The starting design was a nanobody set against the strands of elongation factor 1-beta from a Thermoplasmatales archaeon. Everything here, structures and outcomes alike, was computed, with no binding measurements behind it.

Target sequence: MGKVAIKFKLMPSDVSLNLESIKEQADKIMPHYAKIVKKEISPVAFGLKALFLTVVMPDQSPDEIVEKLEKIEGIESVTVEEVGLI

Starting nanobody: QVQLVESGGGLVQPGGSLRLSCAASGSISSNSVMGWYRQAPGKQRELVAHITSDGRTYYADSVKGRFTISRDNAKNTVYLQMNSLKPEDTAVYYCNEYDWEKWLNSNSSIREDASWGQGTQVTVSS

Residues are numbered sequentially along each chain, not by an antibody scheme. The binder's V33 (CDR1) and H50, T52 and Y58 (CDR2) gathered around the target's L85, while R56 (CDR2) and Y98 (CDR3) hydrogen-bonded to the backbone of its I86 and L85, respectively. Further along CDR3, W103 lay across the target's A5, K7, E82 and G84, and the residues after it reached K7, K38, E40 and E82. Each edit was made on the best design so far, the incumbent.

## Design 1: S109D

With S109D, recognition of the target was predicted to deteriorate. This CDR3 serine had only grazed the target's E82. Aspartate formed a salt bridge with the target's K7 but also brought its negative charge against E82. That repulsion may have outweighed the bridge and the contacts gained by neighbouring binder residues.

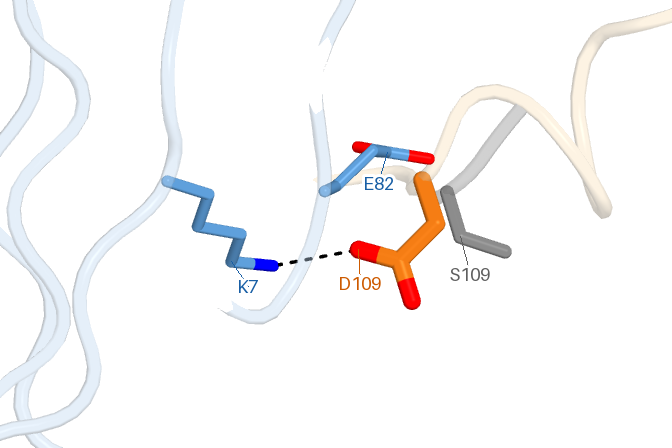
S109D beside K7 and E82, with the old side chain gray, the new one orange and target residues blue. Only one of the repeated predictions is pictured each time, with dashes for its possible hydrogen bonds; some don't hold up in repeat predictions, and the text doesn't count them.

## Design 2: W103Q

Taken on its own, W103Q appeared to disfavor binding strongly in the model. The CDR3 tryptophan had covered the target's A5, K7, E82 and G84 and hydrogen-bonded to E82. With glutamine, the complex could not be placed reliably. Glutamine can donate a hydrogen bond, but probably could not replace the broad, flat ring.

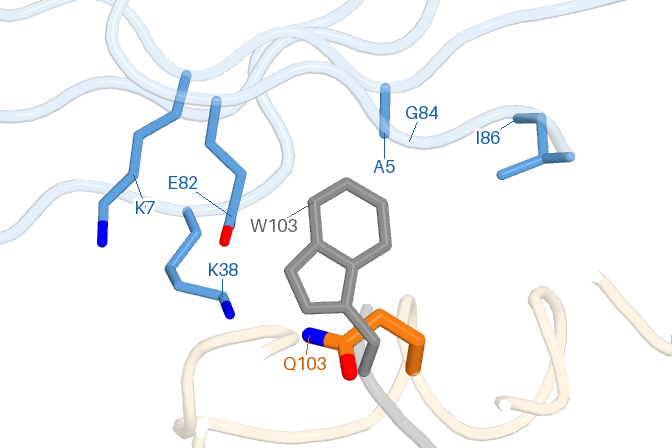
W103Q among the target's A5, K7, E82 and G84.

## Design 3: I110P

The I110P variant's predicted binding fell far below the incumbent's. Isoleucine, late in CDR3, had rested against the target's E82 and made a backbone hydrogen bond to it. No trustworthy arrangement emerged with proline, which lacks an amide hydrogen and restricts the backbone; either property could have upset this contact.

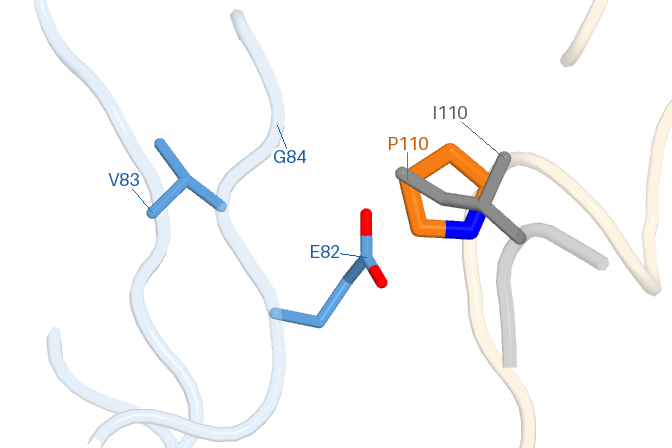
I110P near the target's E82, V83 and G84.

## Design 4: N107Y

N107Y seemed to leave computed affinity about intact. The CDR3 asparagine had hydrogen-bonded to the target's K38 and touched E40. Tyrosine lay against both without the bond, so ring contact may have compensated, or the bond mattered little. The starting design remained the incumbent.

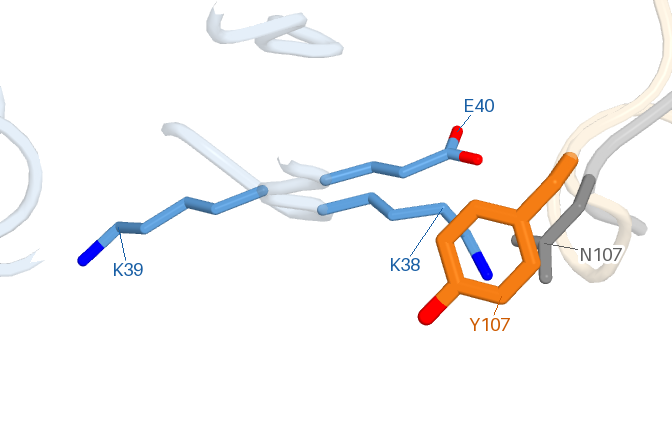
N107Y alongside the target's K38, K39 and E40.

## Design 5: Y58R

Y58R likely made a tighter binder, according to the prediction. In CDR2, arginine preserved tyrosine's contacts with the target's V83 and L85 and added a salt bridge to D59. Its hydrocarbon stem and charged tip plausibly suited a greasy patch with an acid beside it.

CDR3 also adjusted: W103 gained a backbone hydrogen bond to the target's K7, N107 bonded to E40 and L104 met V37, while S106 lost its bond to K38. Y58R was carried forward.

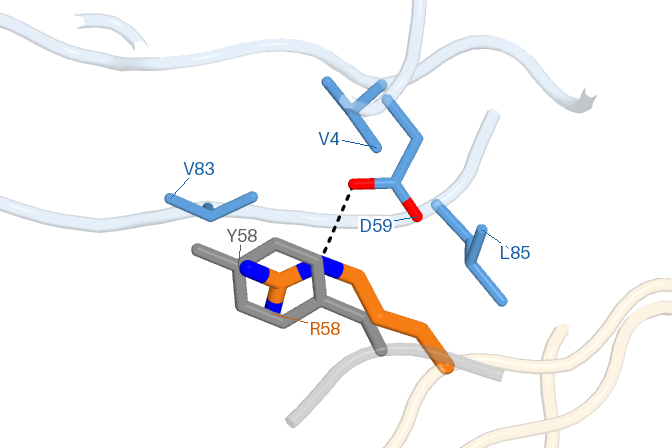
Y58R with the target's D59, V83 and L85.

## Design 6: N107I

For N107I, the prediction was that binding roughly held. Asparagine had by now been hydrogen-bonding to the target's K38 and E40, whereas isoleucine merely leaned on E40. As with tyrosine, giving up the polar contacts cost little, which suggested a tolerant position. The edit was not kept.

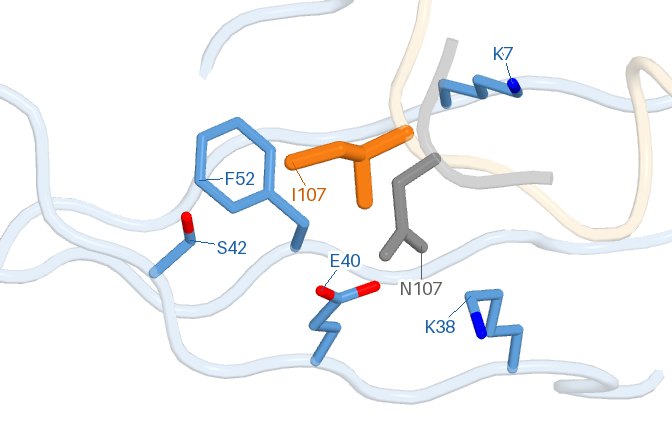
N107I near the target's K7, K38 and E40.

## Design 7: I110Y

Once I110Y was made, modelled recognition worsened. Tyrosine retained both the backbone bond and the close contact with the target's E82, and the binder's S109 gained a bond to that residue. However, W103 lost contact with the target's I86, and L104 with V37. The larger ring may have shifted CDR3, though the contacts gave no clear explanation.

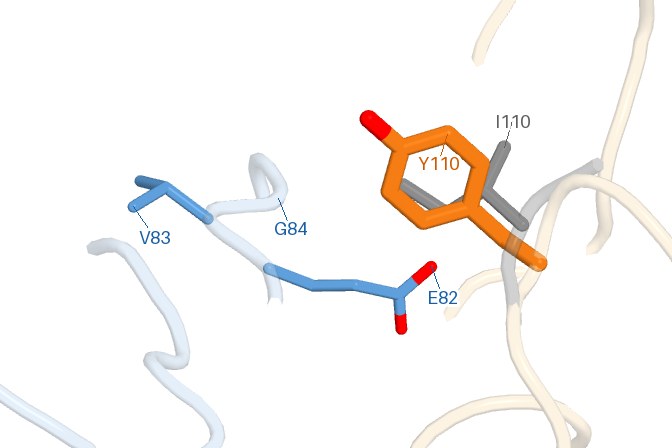
I110Y against the target's E82, V83 and G84.

## Design 8: L104S

By itself, L104S appeared to disfavor predicted binding. The CDR3 leucine had sat against the target's V37. Serine only brushed A5 and T54, and the binder's W103 parted from the target's I86. A small polar side chain was probably a poor match for this largely nonpolar surface.

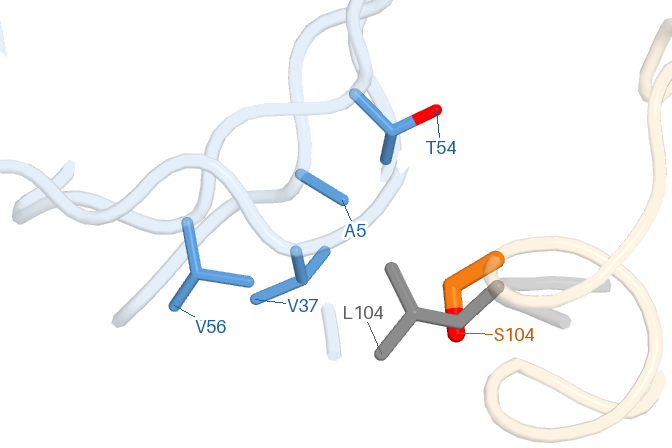
L104S facing the target's A5, V37, T54 and V56.

## Design 9: L104I

The L104I variant outperformed the incumbent in predicted binding. Isoleucine also gave up the target's V37, making only light contact with A5, K38, T54 and I86, and W103 again left I86. These contacts did not explain the gain. Unlike serine, isoleucine kept hydrophobic bulk, and its branching may have suited the loop. L104I joined Y58R in the incumbent.

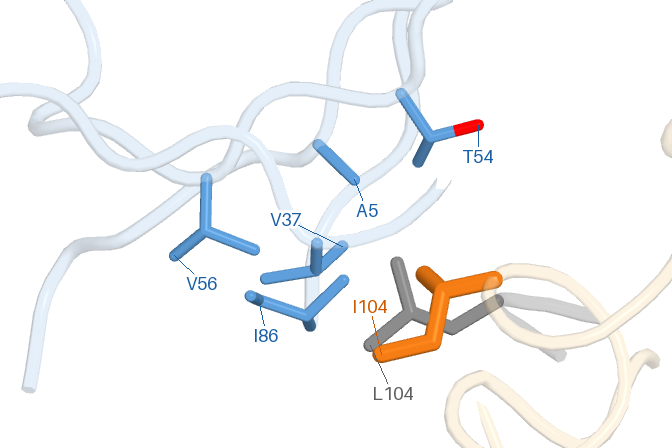
L104I amid the target's A5, V37, T54 and I86.

## Design 10: Y98T

Y98T seemed to diminish modelled affinity sharply. Tyrosine, early in CDR3, had hydrogen-bonded to the backbone of the target's L85. Threonine made no lasting contact, and the binder's V33 lost L85, although H50 picked up G84. Threonine's hydroxyl was presumably too close to its own backbone to span the gap.

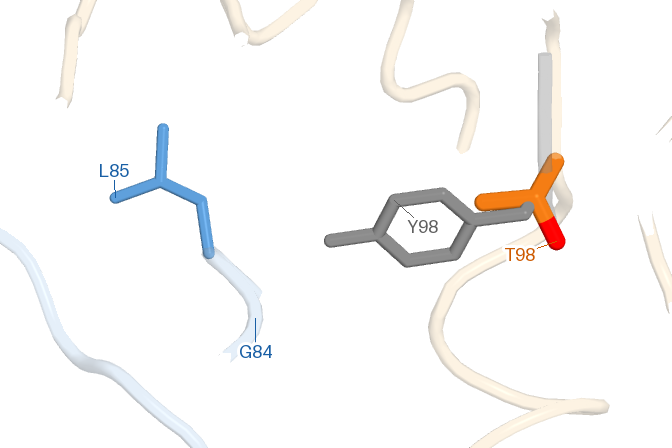
Y98T opposite the target's G84 and L85.

## Design 11: R58G

R58G likely produced a looser binder than the incumbent in the model. Glycine gave up the salt bridge to the target's D59 and the contact with V83, and scarcely reached L85. The binder's Y98 also lost its bond to L85, hinting that a side chain at 58 helped steady the surrounding interface.

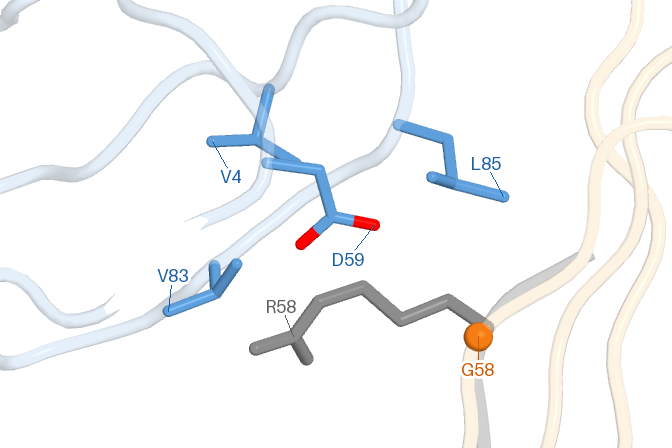
R58G near the target's D59, V83 and L85.

## Design 12: R58T

In the case of R58T, binding was computed to worsen. Threonine still met the target's L85 but reached neither V83 nor D59, and the binder's H50 came away from L85. Together with tyrosine and glycine, this suggested that position 58 benefited from both length and positive charge.

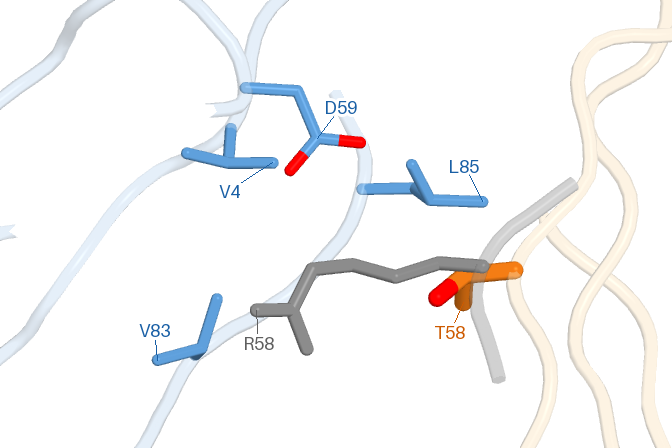
R58T with the target's D59, V83 and L85.

## Design 13: Y98V

With Y98V in place, recognition was expected to decline. Valine could not reproduce tyrosine's hydrogen bond to the target's L85 and held no persistent contact, while the binder's V33 again lost L85. The predicted penalty was smaller than with threonine, but a short nonpolar group was apparently no substitute for the ring and its hydroxyl.

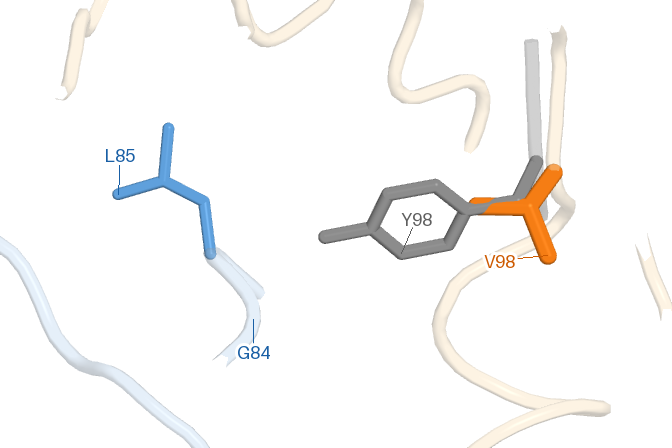
Y98V across from the target's G84 and L85.

## Design 14: Y98N

Alone, Y98N appeared to disfavor binding heavily in the prediction. Asparagine never settled against the target, and both the bond to L85 and the contact from the binder's V33 disappeared. Threonine and asparagine can each donate a hydrogen bond, so reach, and perhaps aromatic bulk, probably set tyrosine apart.

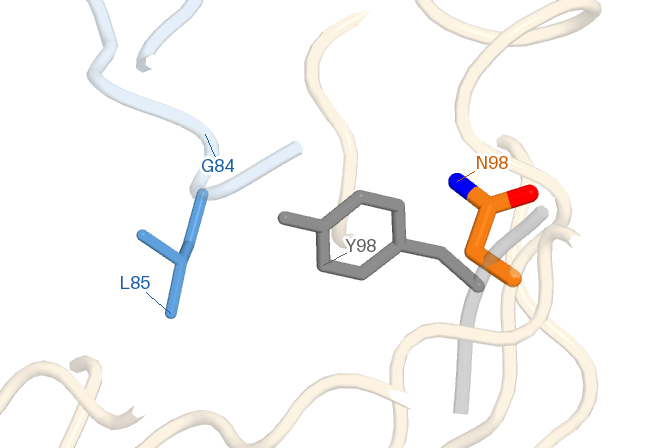
Y98N beside the target's G84 and L85.

## Design 15: I110P

The I110P variant, now carrying Y58R and L104I, greatly underperformed the incumbent in computed binding. This time the contacts could be read: proline touched the target's E82 but lacked isoleucine's backbone bond. The binder's W103 also lost its hold on K7 and its bond to E82, suggesting that the disturbance spread through CDR3.

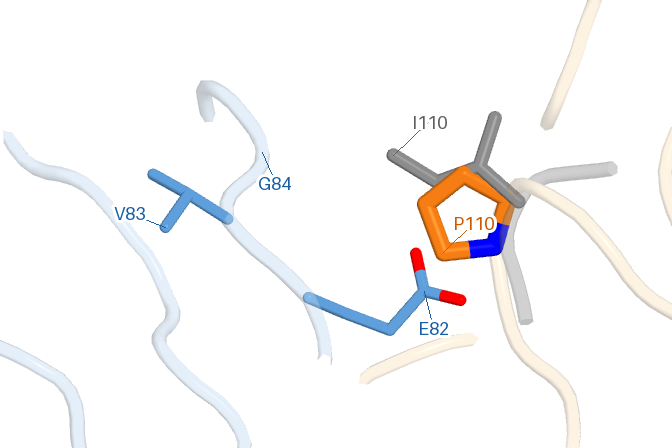
I110P next to the target's E82, V83 and G84.

## Design 16: T52S

T52S seemed to enhance predicted affinity. The CDR2 threonine had pressed against the target's L85, which serine only skimmed, but the binder's R56 gained a hydrogen bond to the backbone of the target's K3. Removing a methyl group may have let CDR2 settle differently, even though R56 then sat near the like charge of K3. The edit was kept.

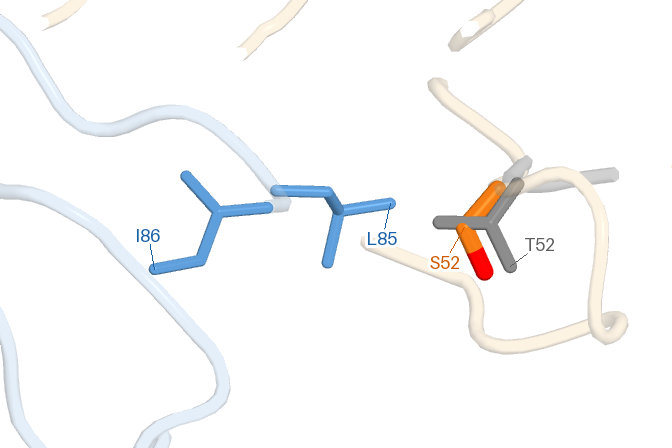
T52S by the target's L85 and I86.

## The resulting design

The best design overall combined T52S, Y58R and L104I. It had a confidently modelled interface and was predicted to bind far better than the starting nanobody.

Final sequence: QVQLVESGGGLVQPGGSLRLSCAASGSISSNSVMGWYRQAPGKQRELVAHISSDGRTRYADSVKGRFTISRDNAKNTVYLQMNSLKPEDTAVYYCNEYDWEKWINSNSSIREDASWGQGTQVTVSS

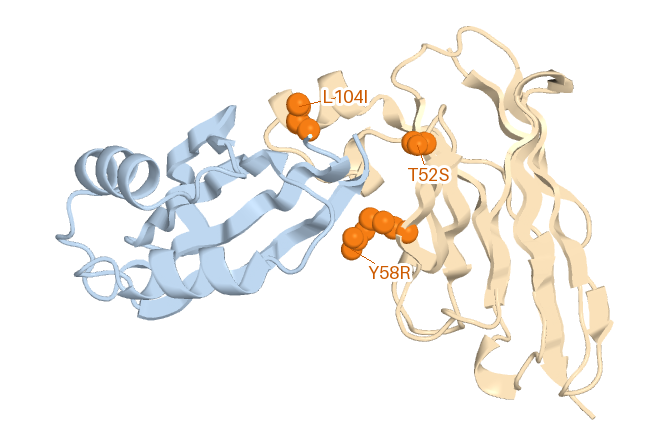
The whole final complex, with the target pale blue, the binder pale orange and the side chains that differ from the start as orange spheres.

## What this target wants

The predictions favored a binder that gripped the target's stretch from E82 to I86. Tyrosine at binder position 98 reached the L85 backbone, with V33 and H50 against the same leucine. Tryptophan at 103 covered A5, K7, E82 and G84, and isoleucine at 110 supplied a backbone bond to E82. Arginine at 58 paired nonpolar contact at V83 and L85 with a salt bridge to D59.

Around these anchors, the models preferred isoleucine at 104 and serine at 52, while 107 accepted polar, aromatic or aliphatic side chains. They argued against short residues at 58 and 98, glutamine at 103, serine at 104, proline or tyrosine at 110, and aspartate at 109, where it faced the target's E82.